A binder for this site on phosphoglycolate phosphatase from Gammaproteobacteria faces a mixed chemical problem. The surface is largely helical, with leucines, an isoleucine and alanines lying among glutamates, arginines and a glutamine. Covering the nonpolar parts risks taking water away from their polar neighbours.

Target sequence: MICGTQPALVMFDLDGTLVDSVPDLARAVDLMLEGIGRAPAGEDKVRRWVGNGADMLVRRALAGGFEVDSDPLGGELFPIARELFLAAYAQANGRNSHIYPGVEALLEHYQAQGVPMAVVTNKPGSFTTELLDQLQLARYFPVVVAGDSLDQRKPHPAPLLHACSALGVEPDRALMIGDSKVDVEAARAAGCPVVCVSYGYNHGEAIQDAGADRVVDSLRELLPLNTQ

Starting binder, a nanobody (VHH): QVQLVESGGGLVQAGGSLRLSCAASGRTDGLIMMGWFRQAPGKERESVAAILLKNGLTHYADSVKGRFTISRDNSKNTVYLQMNSLKPEDTAVYYCAALALLLGKGLEFAKYWGQGTQVTVSS

Predicted starting complex, target first:
């Protein structure tokens, strides 16, 4: 519960919550598409596709849309496209990604209060670690649960429950902060309160309809008002 | 700054085989993928086969699956196209192509092309 109770743990999504990473992701997608002789997707489409992991982003780019054929045998093109994307993104990651306004203020606040924090993201671990290091955010997060850290990823509750267990906090005392219905669904399934930001990536849908406990326009809104 | 030299083209009867080679030289450290394209007279250039240099993953055009095999020898920076069960419609100029990731402020894939080698399949 976030109403009147300080959380014992705060868990954050990365892309679209802490960091605007779409410029880099879109560049890597468009390089991959060019490498296989296809037209670029562009940032607007990639912004709608992000949130379900790198493989799904590549599949959406190949399909040219959010809904994909989930054929488990896949065409030979997906493995080549995936490797081209990964090669491009390994070099693009962090180049044009920026921390959203208000993020650092909130992180400093929870650190000063001794509230542990975690990153819970569907982004692959190597890219997650690299991005946090480049933006000097890694020091805030003793626990990072990346898209390949477990067998399950958001919206499954396992990543959130894992972070709670690692830090010894009951889920109903652990706040999830994210930017999409994926985060809301994971938090509800885990029994965690959830706040969403309005500025992130929710697959082109209004975040107000995702069912979060609260929606904010900036993480500064979560700071205590001056009462001293 | 990558040069590609093809060899192995020629004239062959339908049902026959040819093996094309493409050696890459120059600044090869950024190469990610190599492959083959072909262009028949009056037609657009089309992809035939590709191979990722890192891990050997391959892709083939539907028209050549089961008949053509692309392979690599990374020690020689060379790729090969084994063409079996050749048909008259395989007649084309075959171009080796390479894709490199250029590491700069703007990030870019560069495409390099060989001069082409003629393959003619007589009926």

Numbering runs sequentially along each chain, not by an antibody scheme. All structures and binding effects described here are computed, and none is measured.

At the start, the binder's CDR2 loop lies against target residues from Glu76 to Glu83, while its CDR3 reaches Arg27, Leu31, Glu34, Gly35, Gln91, Ala92 and Arg95. Substitutions always refer to the binder. Each variant is built on and compared with the reference, the best design so far.

## Variant 1

When you put L57W/F109I into the binder, predicted affinity falls. In CDR2, Trp57 rests on the target's Pro79 just as leucine does. In CDR3, Ile109 keeps phenylalanine's contact with target Leu31 but trades Gly35 for Glu34, and binder Leu101 picks up Ala88. The larger ring finds no new partner, though either substitution could cause the loss.

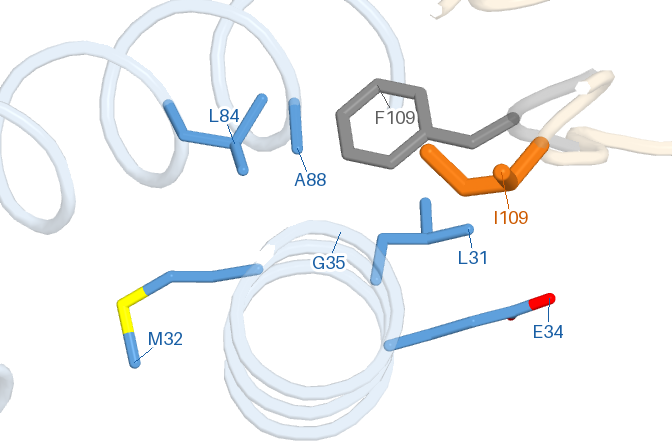
F109I near target Leu31, Glu34 and Gly35, with the old side chain gray, the new one orange and target residues blue. These views use one predicted model apiece and draw its polar contacts as dashes; the text goes by what most predictions agree on, which may be fewer bonds.

## Variant 2

Next is M33Y/N55H/F109H. Predicted outcome: a large loss of affinity, with no reliable binding arrangement. In the reference, Met33 in CDR1 grazes target Gly35, Ile80 and Leu84, Asn55 in CDR2 grazes Glu83, and Phe109 covers Leu31 and Gly35. Polar rings may suit the nonpolar patches poorly, but the three effects cannot be separated.

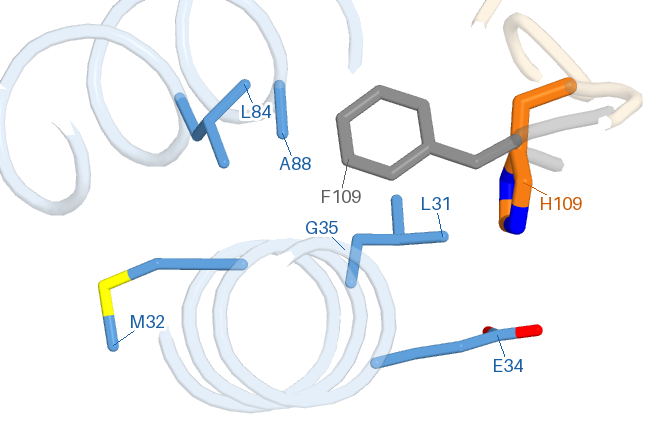
F109H overlaid on the reference pose, near target Leu31, Gly35 and Leu84.

## Variant 3

With L101E, binding drops sharply, per the model. Leu101 in CDR3 lies against target Gln91, and with glutamate there, no convincing complex forms. A likely reason is that the charge must shed water beside Ala87 and Ala88, which offer no compensating charge.

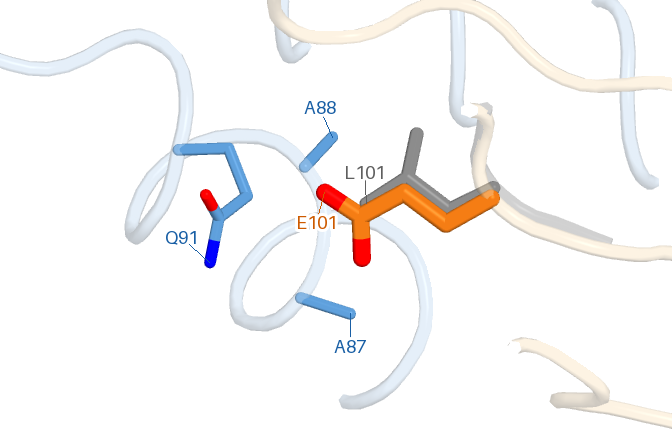
L101E overlaid on the reference pose, near target Ala87, Ala88 and Gln91.

## Variant 4

Here G106E is modelled, and it appears to enhance binding. Gly106 in CDR3 only brushes target Arg95, Glu106 has no lasting target contact, and binder His59 loses Ile80. These contacts do not explain the gain, although replacing glycine might restrain the loop. This variant becomes the reference.

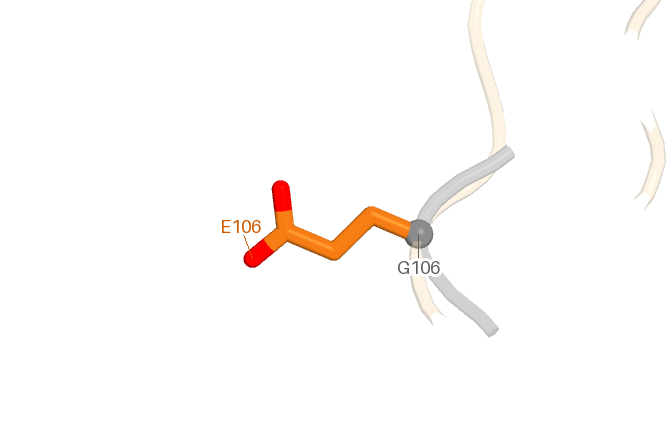
G106E, with no target residue close enough to be drawn.

## Variant 5

When you introduce E108Q, predicted affinity holds. Either side chain at this CDR3 position only skims target Arg27 and Leu31, while binder His59 regains Ile80. The negative charge seems to contribute little despite the nearby arginine. Glu108 stays.

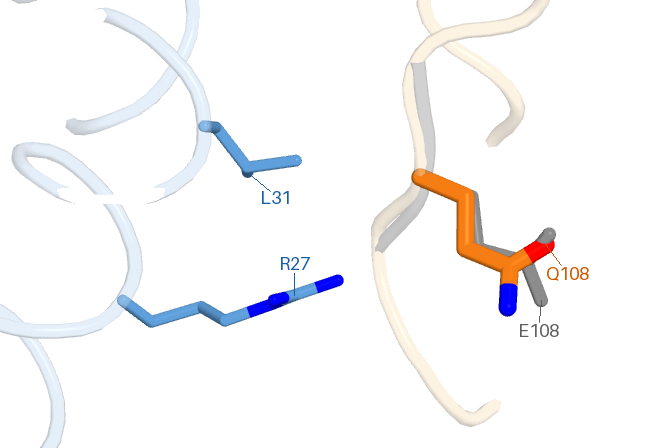
E108Q beside target Arg27 and Leu31.

## Variant 6

For N55L/L101M/L107T, the prediction is a large loss of affinity, and the binder finds no dependable placement. The reference's Leu107, in CDR3, nestles among target Leu31, Gln91, Ala92 and Arg95, with a backbone hydrogen bond to Arg27. Smaller, more polar threonine may fill that space badly, but the changes near Glu83 (position 55) and Gln91 (position 101) could also be responsible.

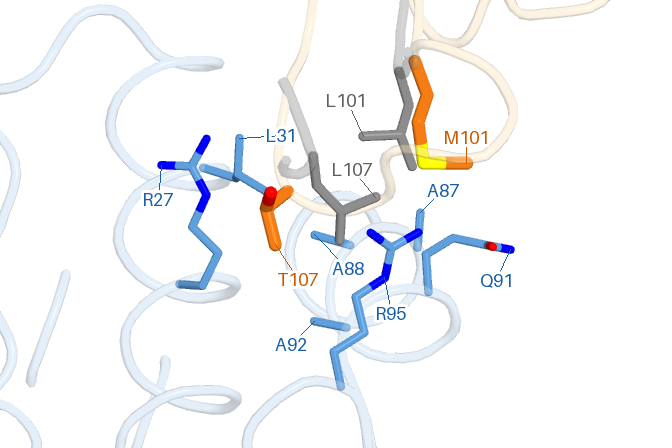
L107T and L101M overlaid on the reference pose, near target Arg27, Leu31, Ala88, Gln91 and Arg95.

## Variant 7

With L57I/L107I, modelled binding rises. Ile57 keeps target Pro79 and adds Ile80, while Ile107 preserves all of leucine's contacts. Elsewhere, binder Leu101 loses Gln91 and Phe109 loses Gly35. Moving the side-chain branch point may improve the nonpolar fit, though neither substitution is tested alone. Both enter the reference.

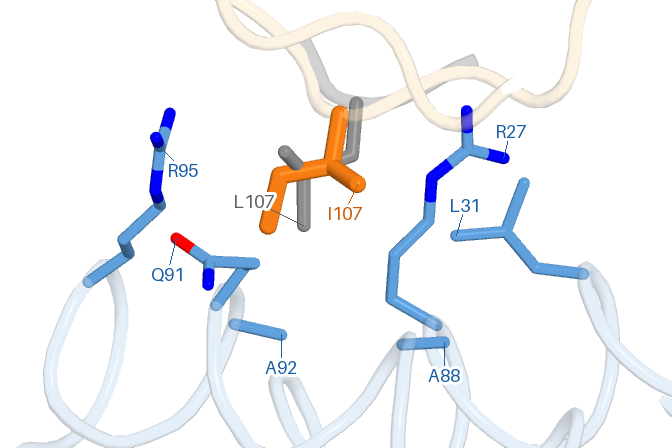
L107I among target Arg27, Leu31, Gln91, Ala92 and Arg95.

## Variant 8

Modelling I107F appears to leave binding unaffected. The ring retains isoleucine's contacts and also leans on target Arg27, and binder Leu101 recovers Gln91. The site evidently has room for a larger hydrophobe without rewarding it, so Ile107 remains.

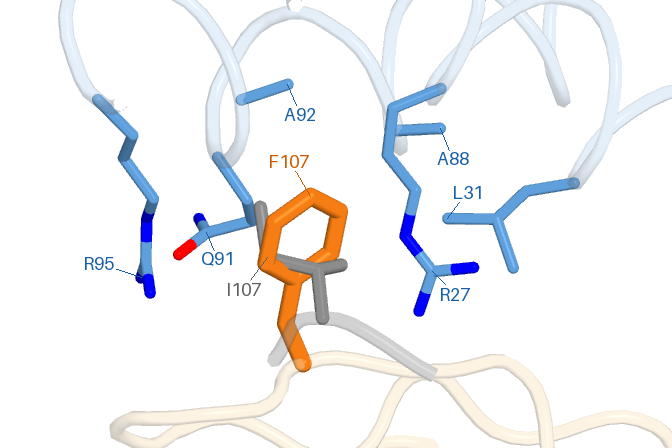
I107F among target Arg27, Leu31, Gln91, Ala92 and Arg95.

## Variant 9

When you add G30V/L103V/F109M, predicted affinity rises. Position 30, in CDR1, has no persistent target contact before or after. Val103 in CDR3 meets target Gln91 as leucine does. Met109 keeps Leu31 but gives up the Leu84 contact that Phe109 has in the reference, and binder Leu101 gains Ala87. No single cause stands out from these shifts. All three substitutions are carried forward.

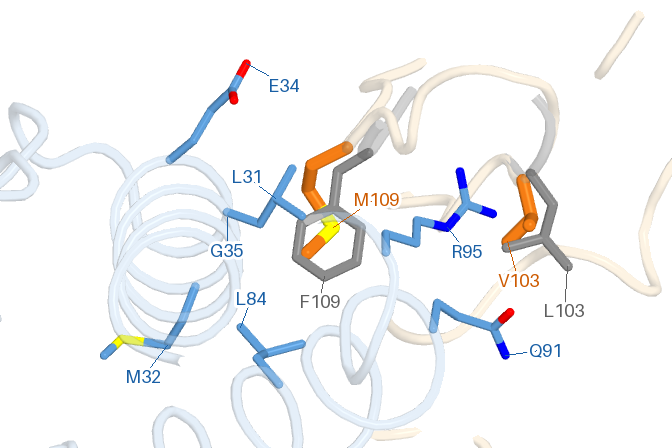
F109M and L103V, near target Leu31, Leu84, Gln91 and Arg95.

## Variant 10

Next is L101V. Predicted outcome: loss of affinity. Valine keeps leucine's contacts with target Ala87 and Ala88 and adds Gln91, and binder Ile32 reaches Ala87. However, binder Gly104 and Lys105 both lose their backbone hydrogen bonds to Arg95. The shorter side chain may reseat CDR3, so that added packing comes at the price of polar anchoring.

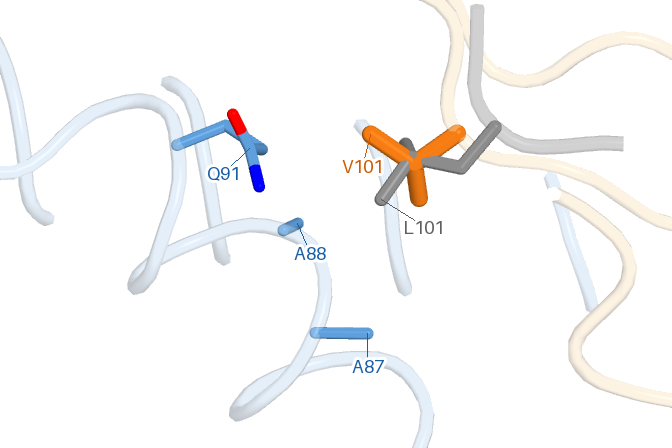
L101V against target Ala87, Ala88 and Gln91.

## Variant 11

With K111R, binding holds steady, per the model. Lys111 in CDR3 has no stable target contact in the reference, whereas arginine hydrogen-bonds to the backbone of target Gly35. That bond may only replace one to water. Lys111 is retained.

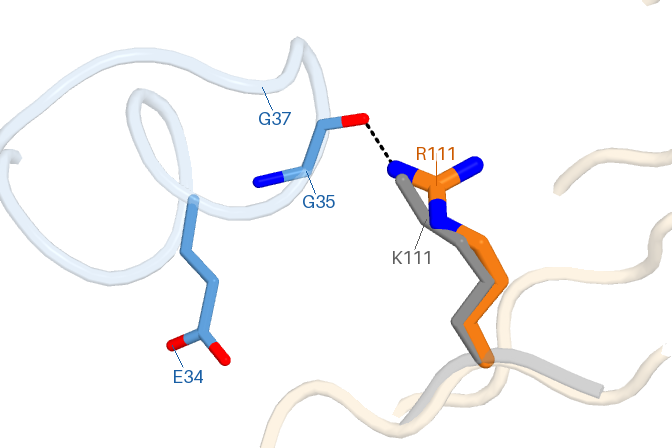
K111R near target Glu34, Gly35 and Gly37.

## Variant 12

Here N55S/K105E is modelled, and binding appears essentially unchanged. Ser55 turns a glancing contact with target Glu83 into a hydrogen bond, and binder His59 picks up Ile80. Glu105 keeps lysine's bond to target Arg95, which uses the binder's backbone. Neither substitution is adopted.

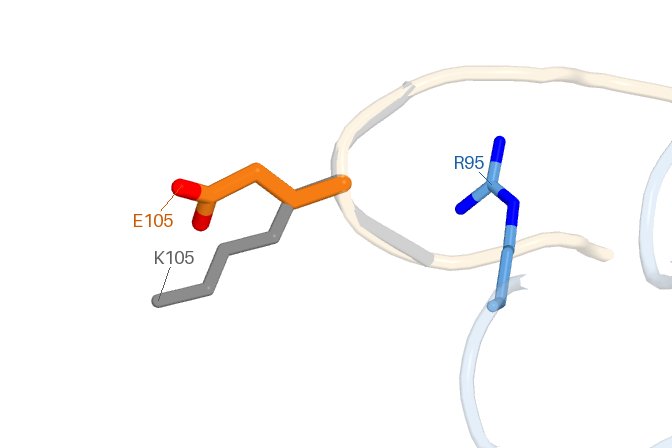
K105E beside target Arg95.

## Variant 13

When you make N55S alone, predicted affinity holds. Serine again bonds to target Glu83, which asparagine scarcely reaches. The carboxylate is probably well hydrated already, leaving little to gain, and Asn55 stays.

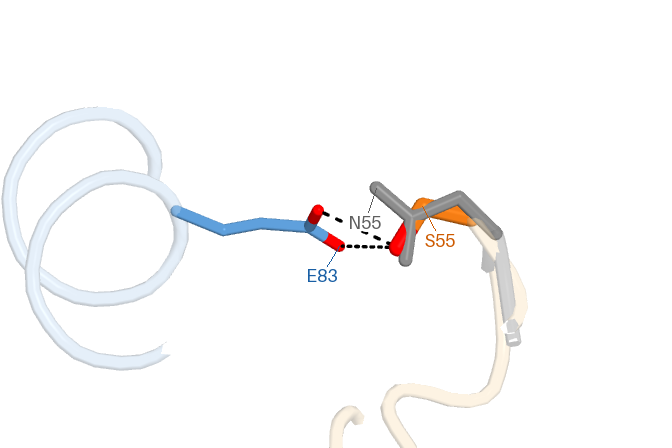
N55S beside target Glu83.

## Variant 14

For L99D/E106W, the prediction is a large loss of affinity, with no credible docked arrangement. In the reference, Leu99 in CDR3 covers target Gly35 and Leu84, while Glu106 just brushes Arg95. Aspartate would put a charge on a nonpolar patch, a plausible cause, though the bulky tryptophan could also disturb the loop.

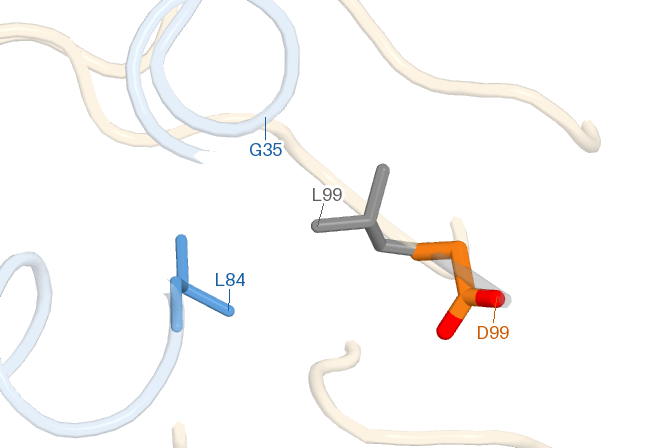
L99D overlaid on the reference pose, near target Gly35 and Leu84.

## Variant 15

With K105E alone, modelled binding holds steady. The backbone hydrogen bond to target Arg95 survives the charge reversal, and no salt bridge appears. The main chain seems to do the work here, and Lys105 is kept.

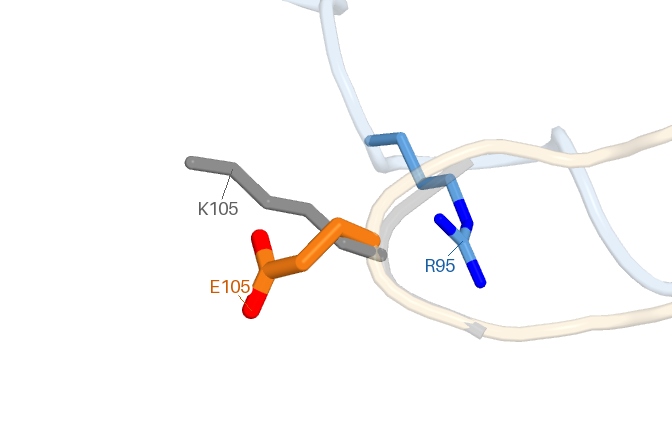
K105E beside target Arg95.

## Variant 16

Modelling L52A/L99V/L101Q appears to impair binding severely. Ala52 in CDR2 keeps target Glu83 but loses Ile80, and Val99 keeps Leu84 but loses Gly35. Gln101 replaces packing on Ala87 and Ala88 with hydrogen bonds to their backbone.

Binder Met33, Ala50 and Asn55 gain contacts with Leu84, Ile80 and Glu83, respectively, but His59 loses Leu77 and framework Lys65 loses its salt bridge to Glu76. The new contacts apparently cannot make up for the three leucines, whose separate shares are unknown. The reference is unchanged.

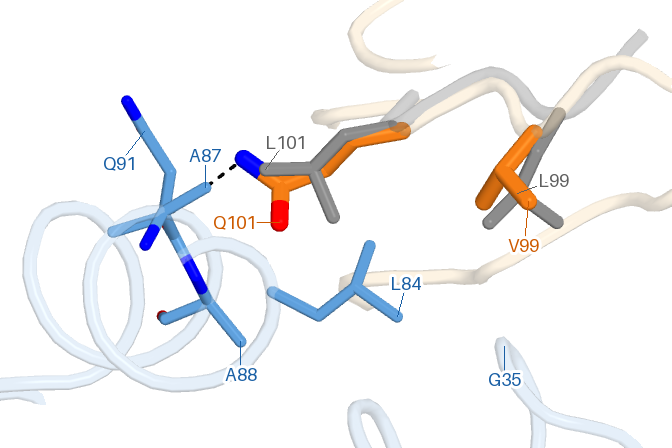
L101Q and L99V, near target Gly35, Leu84, Ala87, Ala88 and Gln91.

## The resulting design

The best design overall is variant 9, which carries G30V/L57I/L103V/G106E/L107I/F109M. It is predicted to bind far better than the starting nanobody, with a confidently modelled interface.

Final sequence: QVQLVESGGGLVQAGGSLRLSCAASGRTDVLIMMGWFRQAPGKERESVAAILLKNGITHYADSVKGRFTISRDNSKNTVYLQMNSLKPEDTAVYYCAALALLVGKEIEMAKYWGQGTQVTVSS

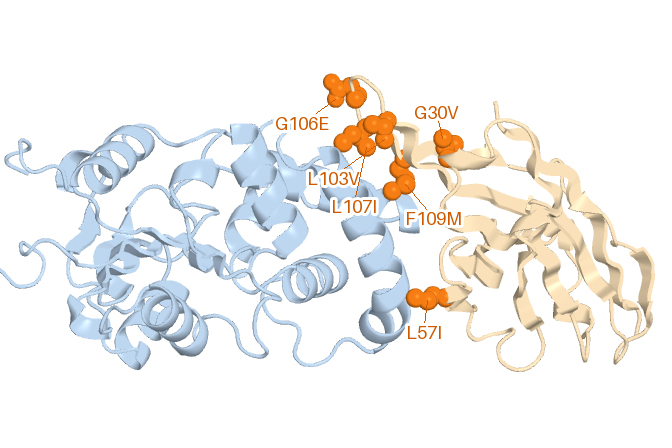
The whole final complex, with the target pale blue, the binder pale orange and side chains that differ from the start as orange spheres.

## What this target wants

The predictions favor a broad, mostly aliphatic binder face. In CDR3, Leu99 covers target Gly35 and Leu84, Leu101 covers Ala87 and Ala88, Val103 meets Gln91, and Met109 meets Leu31. Position 107 suits a sizeable hydrophobe, isoleucine or phenylalanine, among Leu31, Gln91, Ala92 and Arg95. Binder Ile32, Met33, Leu52 and Ile57 extend this face over target Pro79, Ile80, Glu83 and Leu84.

The favored polar anchors come mainly from the binder's backbone, linking positions 104 and 105 to Arg95 and position 107 to Arg27. At the other end, binder His59 rests on Glu76 and Leu77, and Lys65 pairs with Glu76 despite the like charge of nearby binder Asp62. Glutamate is preferred to glycine at 106, while the substitutions tried singly at 55, 105, 108 and 111 make little predicted difference.

The clearest thing to avoid is replacing Leu101 with a charged or shorter side chain. The predictions also caution against smaller or more polar residues at 52, 99, 107 and 109, although that evidence comes only from combined substitutions. An extra hydrogen bond at the rim is not enough to raise predicted affinity here, so preserve the nonpolar packing and the backbone anchors first.